The target was an adenylate kinase family enzyme from Bacillaceae. Its site combined loops bearing aromatic and aliphatic side chains with helices rich in charged residues.

Target sequence: MKKIIIVGSGGAGKSTLAQQLGDKLHIPVHHLDSYFWKPNWVSISREELVDIQLGLMQQDSWIVDGNYSGTLDLRLKQADTVIFLNYPTWRCLYGIVKRRIQYHNKTRPDMGEGCTEKLDMEFFKWVARFQKDKAPKLKRKIKAASHINYIELNSPKQTHNFLQHV

Starting nanobody: QVQLAESGGGLVQPGGSLRLSCSASGGDFDIDFMGWYRQAPGKQRELVASISFEDGGKTNYADSVKGRFTISRDNVEKRVYLEMNNLKPEDTAVYYCNALTDDGEYWGQGTQVTVSS

Backbone model:
């Protein structure tokens, strides 16, 4: 695999996986968030986003991370591999709850004295929307690209094992 | 078809504050970016601020508004906000909401912001 797309759940570690994979395979890594922001932009247009991505994908090998579904079809045409980082919602929620229990009624080092981490329904709803609303749509777009090697990683353990065996 | 609805414009004195709001609706679509542009009479439309709807929510601001304006988003409700503080007469313009989506690029009808003593 030489031309790799990484997509997936918000906050699941797409950029970290991209960097680790790029280091192992000796393939350049491109984080779309870094390329879509230039200091002198006077507008953001679809044509500019397309031009940036076409430029990146002219190379012989590349890893691109980021969903940006408005231009995903462009990336799918050029890639040989898609890695879908698709952790289940309960795993994200479990980790957040576990961290809150560990710091319950304690001040975190990065927070002011007397502050505690708070869970609310809006945060749970935000985490859940990817699995329900976005993951099926993303899978359909990927499956329409029949030439692509599809790799789905459903847990941090699977991701770790994947990285060890590349 | 995606529709953008702006609100929050108005008349304010110099040094005052306003909060603009924009909602995107009209079917099943994903947002890549939302933002605000403005156009003063006789001038070209210019970017004020934009925000990514991806992780991290990266923002971009025009130099003329840095430190005074703050853009924010609500991914669930598909909304973008612009908090405008320390408003100056040169901020007077029609402000337009913009969205880049997987269904296309869309614009609001605009909301007038007037800064005058």
């Amino acid at each position: 695999m030489k031309k790799i797309i990484i997509v997936g759940s918000g906050g699941a570690g797409k950029s970290t996986l991209a960097q680790q994979l790029g280091d192992k395979l000796h393939i350049p890594v491109h984080h779309l968030d870094s390329y879509f922001w230039k200091p002198n932009w006077v507008s953001i247009s679809r044509e500019e986003l397309v031009d940036i991505q076409l430029g990146l994908m002219q190379q012989d090998s590349w890893i691109v991370d980021g969903n940006y579904s408005g231009t995903l079809d462009l990336r799918l045409k050029q890639a040989d591999t898609v890695i879908f980082l698709n952790y289940p919602t309960w795993r994200c929620l479990y980790g957040i709850v576990k961290r809150r229990i560990q710091y319950h009624n304690k001040t975190r080092p990065d927070m002011g004295e007397g502050c505690t981490e708070k869970l609310d329904m809006e945060f749970f709803k935000w985490v859940a929307r990817f699995q329900k609303d976005k993951a099926p749509k993303l899978k359909r777009k990927i499956k329409a690209a029949s030439h692509i090697n599809y790799i789905e990683l459903n847990s941090p353990k699977q991701t770790h094992n994947f990285l060890q065996h590349v | 078809q995606v529709q953008l609805a702006e609100s929050g414009g108005g008349l304010v004195q110099p040094g005052g504050s306003l909060r603009l709001s924009c909602s995107a609706s009209g079917g099943d679509f994903d947002i890549d970016f939302m933002g605000w542009y403005r156009q003063a009479p006789g001038k070209q439309r210019e970017l004020v601020a934009s925000i990514s709807f991806e992780d991290g929510g990266k923002t971009n601001y025009a130099d003329s508004v840095k430190g005074r304006f703050t853009i924010s988003r609500d991914n669930v409700e598909k909304r973008v906000y612009l908090e405008m503080n320390n408003l100056k007469p040169e901020d007077t313009a029609v402000y337009y909401c913009n969205a880049l989506t997987d269904d296309g690029e869309y614009w609001g009808q605009g909301t007038q912001v007037t800064v005058s003593s």

Every structure and binding effect here came from computer prediction, not measurement. Numbering is sequential along each chain, not an antibody scheme. Each round made replacements in the best nanobody so far, called the reference.

Round 1 put valine in place of Phe33 and histidine in place of Thr101, which was predicted to hurt binding badly. In CDR1, Phe33 had nestled among the target's Phe36, Trp37, Ile44, Leu49 and Tyr68, while Thr101 in CDR3 only grazed the enzyme. The variant could not be placed reliably, so lost hydrophobic packing was only a plausible cause.

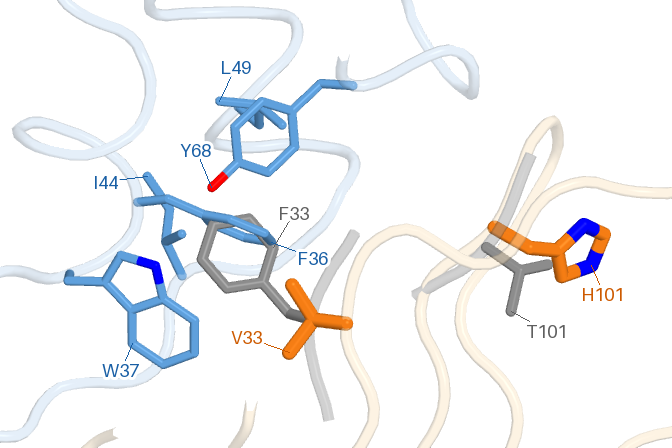
Valine in place of Phe33 and histidine in place of Thr101, with old side chains gray, new ones orange, and target residues including Trp37 and Tyr68 blue. These views use one predicted model apiece and draw its polar contacts as dashes; the text follows the consensus of the predictions, so the two can differ.

In round 2, phenylalanine in place of Ser50 and glycine in place of Asp55, both in CDR2, conferred better predicted binding than the reference. The new ring rested on target Ile44, position 55 let go of target Gly10 and Gly11, and the nanobody shifted. Either added nonpolar contact or a freer loop may have helped. Both replacements were kept.

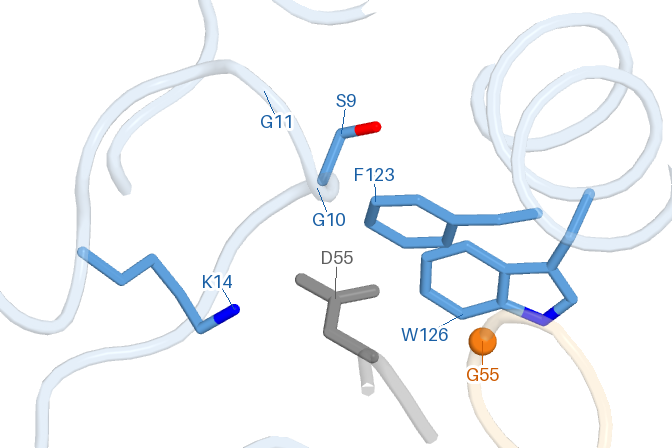
Glycine in place of Asp55, with target Gly10, Gly11, Phe123 and Trp126.

Round 3's variant, with tryptophan in place of Phe33 and glutamate in place of Leu100, underperformed the reference in modelled binding. Glu100 in CDR3 formed a salt bridge with target Arg46, but neither new residue held target Ile44, and the bulkier ring lost target Trp37. The charge pair apparently could not repay that packing.

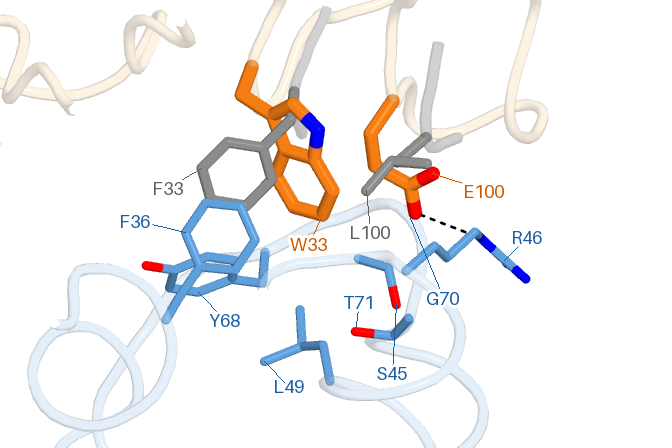
Tryptophan in place of Phe33 and glutamate in place of Leu100, with target Arg46, Leu49 and Tyr68.

With leucine in place of Phe53 and threonine in place of Gly56 in round 4, predicted affinity probably stayed level. These CDR2 positions gained a backbone hydrogen bond to target Trp126 and packing against target Glu117 and Phe123, without evident benefit. The reference stood.

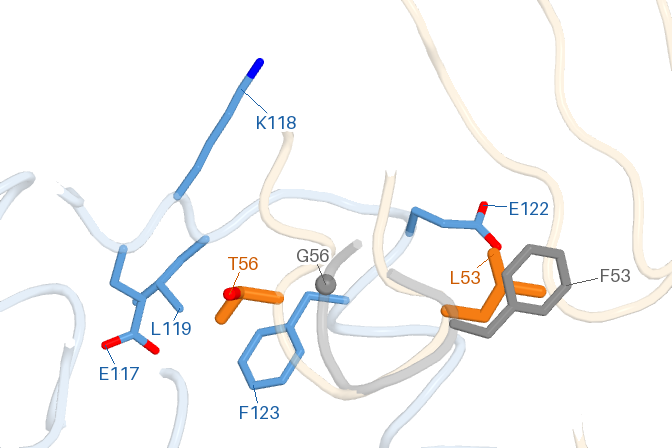
Leucine in place of Phe53 and threonine in place of Gly56, with target Glu117 and Phe123.

Round 5 put aspartate in place of Phe29 and leucine in place of Glu54, which sharply hurt computed binding. Phe29 had only brushed target Lys137, but Glu54 had hydrogen-bonded to the backbone of target Tyr68, as a leucine side chain cannot. No dependable complex emerged to check that explanation.

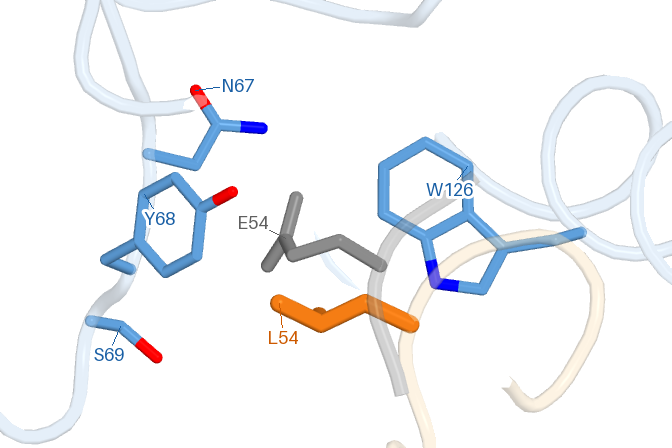
Leucine in place of Glu54, with target Asn67 and Tyr68.

In round 6, tyrosine in place of Asp32 and aspartate in place of Phe53 conferred greatly diminished predicted binding. Asp32 in CDR1 had hydrogen-bonded to the backbone of target Ser69 and Gly70. Tyrosine traded those bonds for one to target Arg46, a loss that perhaps outweighed Asp53's new salt bridge with target Lys134.

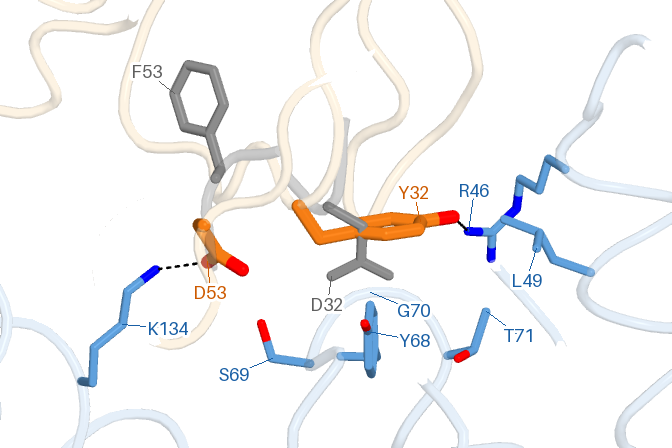
Tyrosine in place of Asp32 and aspartate in place of Phe53, with target Arg46, Gly70 and Lys134.

Round 7's variant, with glutamine in place of Asp32 and leucine in place of Thr59, fell far short of the reference in modelled binding. The longer glutamine bonded to the target backbone at Tyr68 instead of Ser69 and Gly70. Position 59 remained marginal, making glutamine the likelier cause.

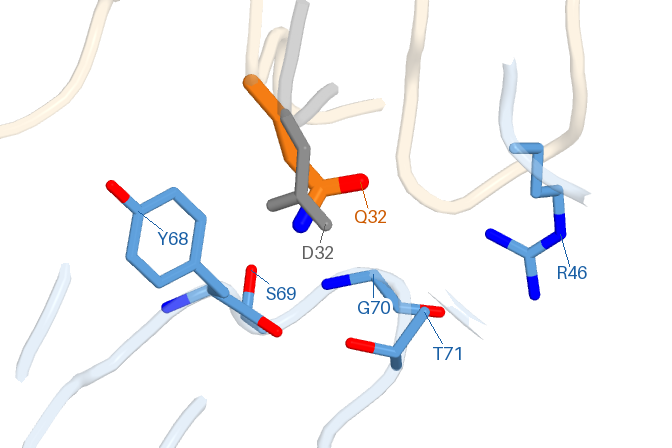
Glutamine in place of Asp32, with target Tyr68, Ser69 and Gly70.

With leucine in place of Phe29 and serine in place of Asn98 in round 8, expected affinity probably matched the reference. Both positions were peripheral: leucine skimmed target Lys137 as before, and serine gave up only a faint touch on target Ile44. Neither was kept.

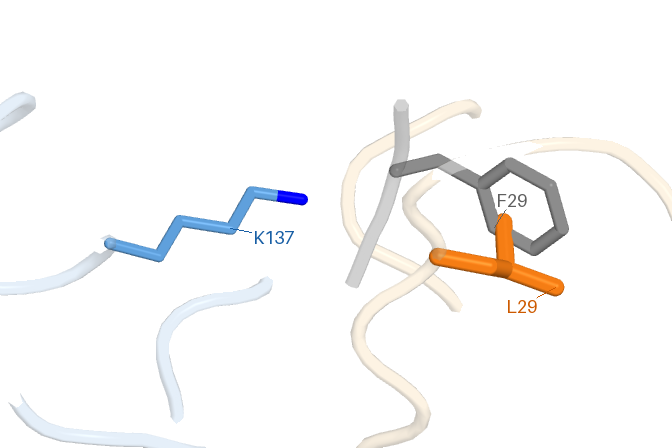
Leucine in place of Phe29, with target Lys137.

Round 9 put serine in place of Asp32 and alanine in place of Lys58, which was predicted to hurt binding severely. Serine kept the backbone bonds but no longer leaned on target Tyr68, while alanine still met target Trp37. Lost packing or lost charges may have mattered, though the contacts hardly explained so large a drop.

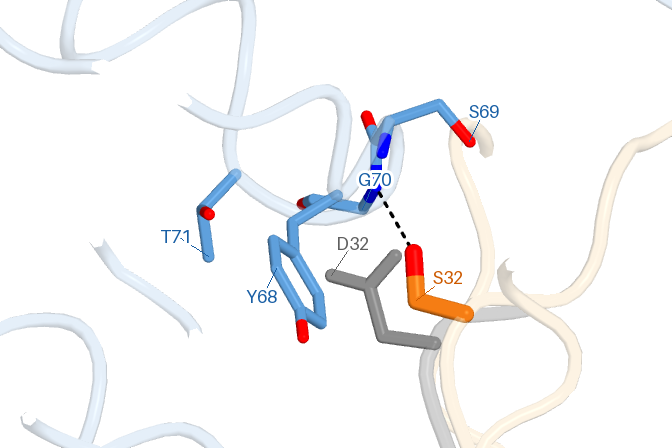
Serine in place of Asp32, with target Tyr68, Ser69 and Gly70.

In round 10, aspartate in place of Glu54 and tyrosine in place of Lys58 conferred weaker computed binding. Tyrosine added a hydrogen bond to target Asp33, but the shorter acid moved its packing from target Tyr68 to Asn67. The binder's Asp28 also lost its salt bridge with target Lys137, possibly contributing.

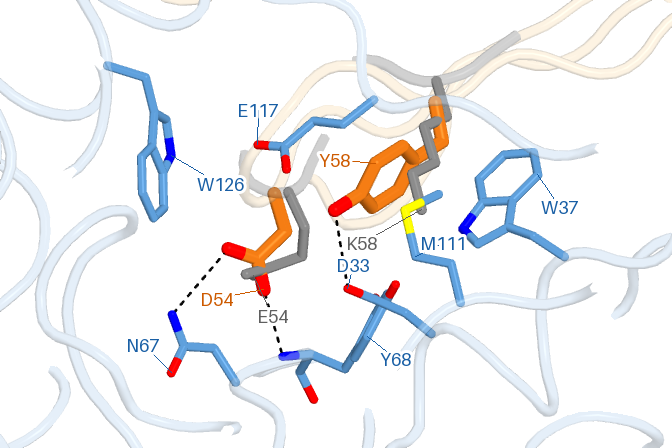
Aspartate in place of Glu54 and tyrosine in place of Lys58, with target Asp33, Trp37, Asn67 and Tyr68.

Round 11's variant, with isoleucine in place of both Phe33 and Leu100, outperformed the reference in predicted binding. Ile33 retained target Trp37, Ile44 and Tyr68 while giving up Phe36 and Leu49, and Ile100 picked up that leucine. The branched side chains seemed to share the hydrophobic patch well, and both were carried forward.

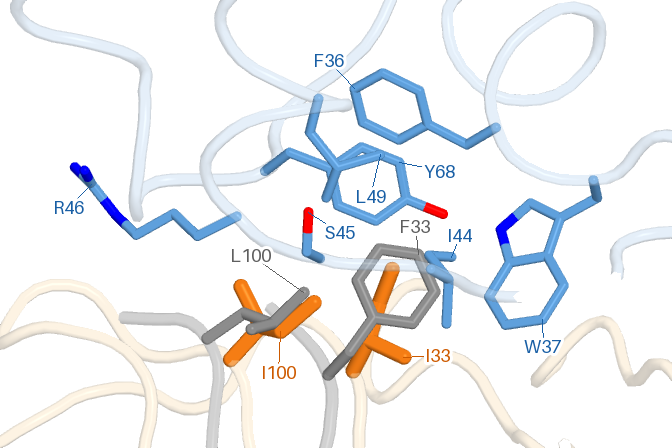
Isoleucine in place of Phe33 and Leu100, with target Trp37, Ile44, Leu49 and Tyr68.

With leucine in place of Phe53 and aspartate in place of Glu105 in round 12, modelled affinity probably rose above the reference. Their own contacts were unchanged, position 53 with target Trp126 and position 105 with target Ser45 and Arg46. The shorter acid may have drawn CDR3 closer, since the binder's Thr101 and Asp102 gained contacts. Both replacements stayed.

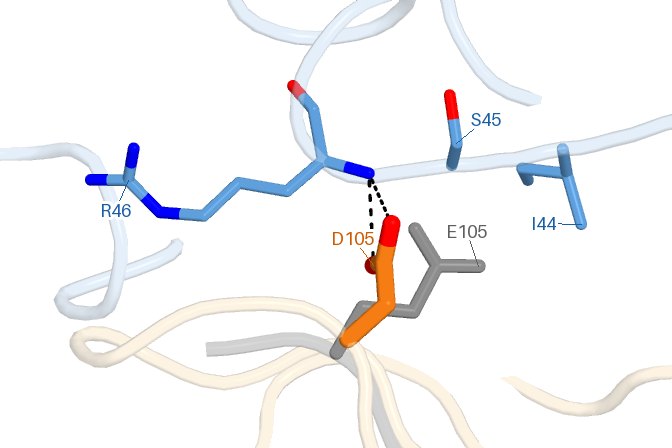
Aspartate in place of Glu105, with target Ser45 and Arg46.

Round 13 put glycine in place of Asp32 and valine in place of Ile33, which greatly hurt predicted binding. Glycine made no lasting contact, and valine held target Trp37 but lost Ile44 and Tyr68. Shrinking both neighbours presumably left the interface underfilled.

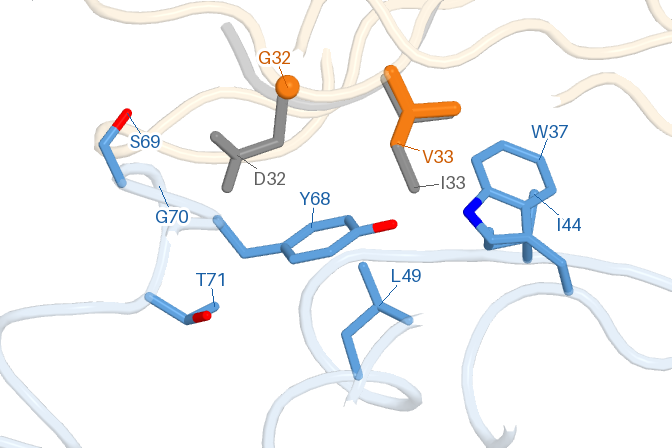
Glycine in place of Asp32 and valine in place of Ile33, with target Trp37, Ile44 and Tyr68.

In round 14, arginine in place of Gly55 and leucine in place of Asp105 conferred far poorer computed binding. No trustworthy arrangement was found. Arginine might have crowded target Phe123 and Trp126, and leucine could not reproduce aspartate's hydrogen bond to the backbone of target Arg46.

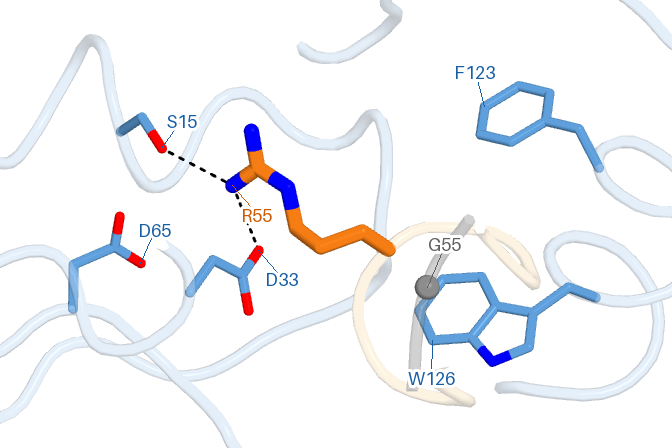
Arginine in place of Gly55, with target Asp33, Phe123 and Trp126.

Round 15's variant, with asparagine in place of both Asp28 and Asp32, trailed the reference in predicted binding. Position 28 lost its salt bridge with target Lys137, and position 32 bonded to target Gly70 but no longer Ser69. With shapes nearly preserved, this suggested that at least one carboxylate mattered.

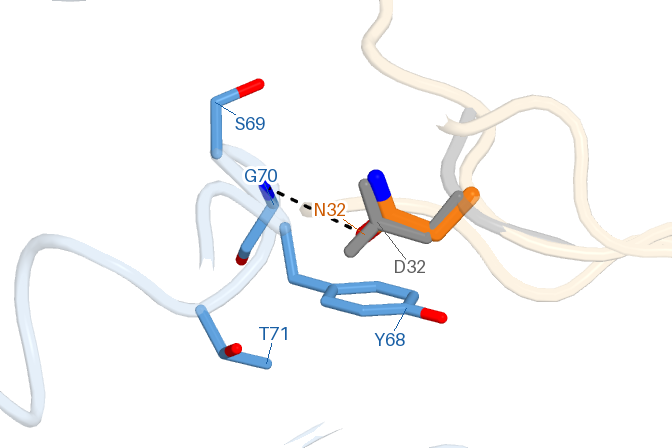
Asparagine in place of Asp32, with target Ser69 and Gly70.

With leucine in place of Asp32 and tyrosine in place of Ile33 in round 16, expected affinity probably sank far below the reference. Leucine lay against target Tyr68 and Gly70 without hydrogen bonding. Tyrosine reached the backbone of target Phe36 but left Trp37 and Tyr68, so both polar and nonpolar contacts apparently suffered.

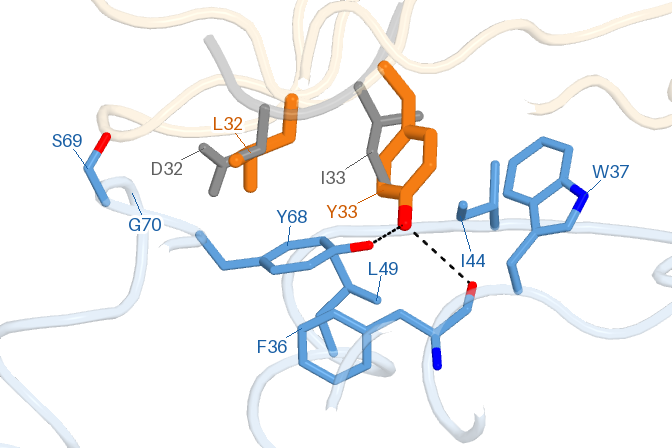
Leucine in place of Asp32 and tyrosine in place of Ile33, with target Phe36, Trp37 and Tyr68.

Round 17 put isoleucine in place of Asp32 and valine in place of Ile100, which hurt modelled binding. Ile32 reached target Leu49 as the smaller Val100 withdrew from it, seemingly a poor return for losing the backbone bonds to target Ser69 and Gly70.

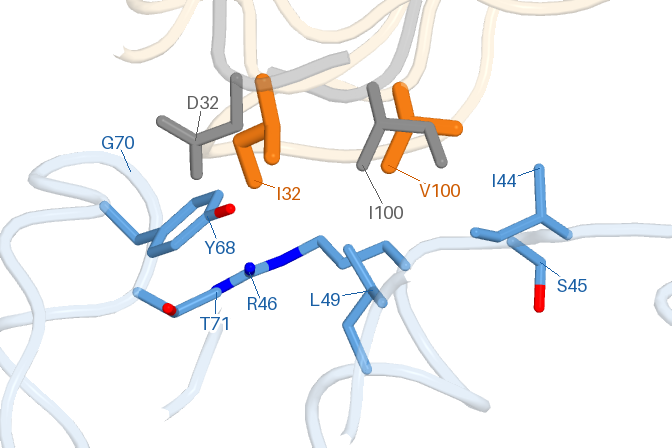
Isoleucine in place of Asp32 and valine in place of Ile100, with target Ile44, Leu49 and Gly70.

The best design came from round 12 and was predicted to bind far better than the start. Its new residues were Ile33, Phe50, Leu53, Gly55, Ile100 and Asp105, introduced in pairs, so none earned sole credit.

Final nanobody: QVQLAESGGGLVQPGGSLRLSCSASGGDFDIDIMGWYRQAPGKQRELVAFISLEGGGKTNYADSVKGRFTISRDNVEKRVYLEMNNLKPEDTAVYYCNAITDDGDYWGQGTQVTVSS

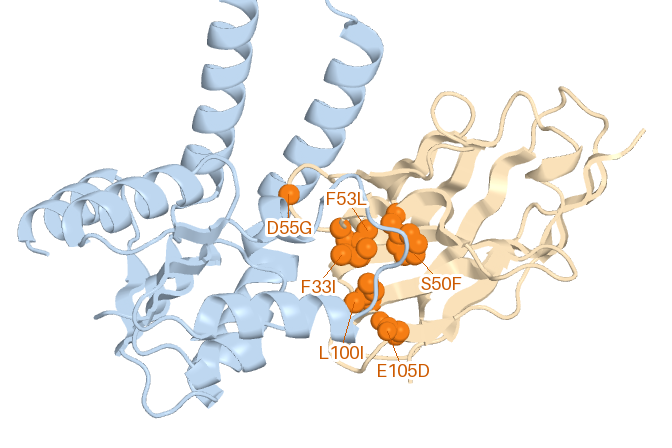
The final complex, with the target pale blue, the nanobody pale orange and side chains differing from the start as orange spheres.

Overall, the predictions favored a binder that covered the target's Trp37, Ile44, Leu49 and Tyr68 with well-fitted nonpolar side chains: isoleucine at positions 33 and 100, and phenylalanine at 50. Beside that patch they favored aspartate at 32, whose short carboxylate suited the target backbone at Ser69 and Gly70. Every variant lacking it fared worse, although each carried a second replacement. Other binder acids supplied the surrounding contacts: Asp28 and Asp30 with target Lys137, Glu54 with target Asn67 and Lys134, and Asp105 with the backbone of target Arg46.

With the same caution about pairs, the predictions argued against valine, tryptophan or tyrosine at binder position 33, glutamate or valine at 100, arginine in place of the small Gly55, and stripping the charge from positions 28, 32, 54 or 105. New hydrogen bonds or salt bridges elsewhere did not rescue designs that gave up the central packing or the backbone grip.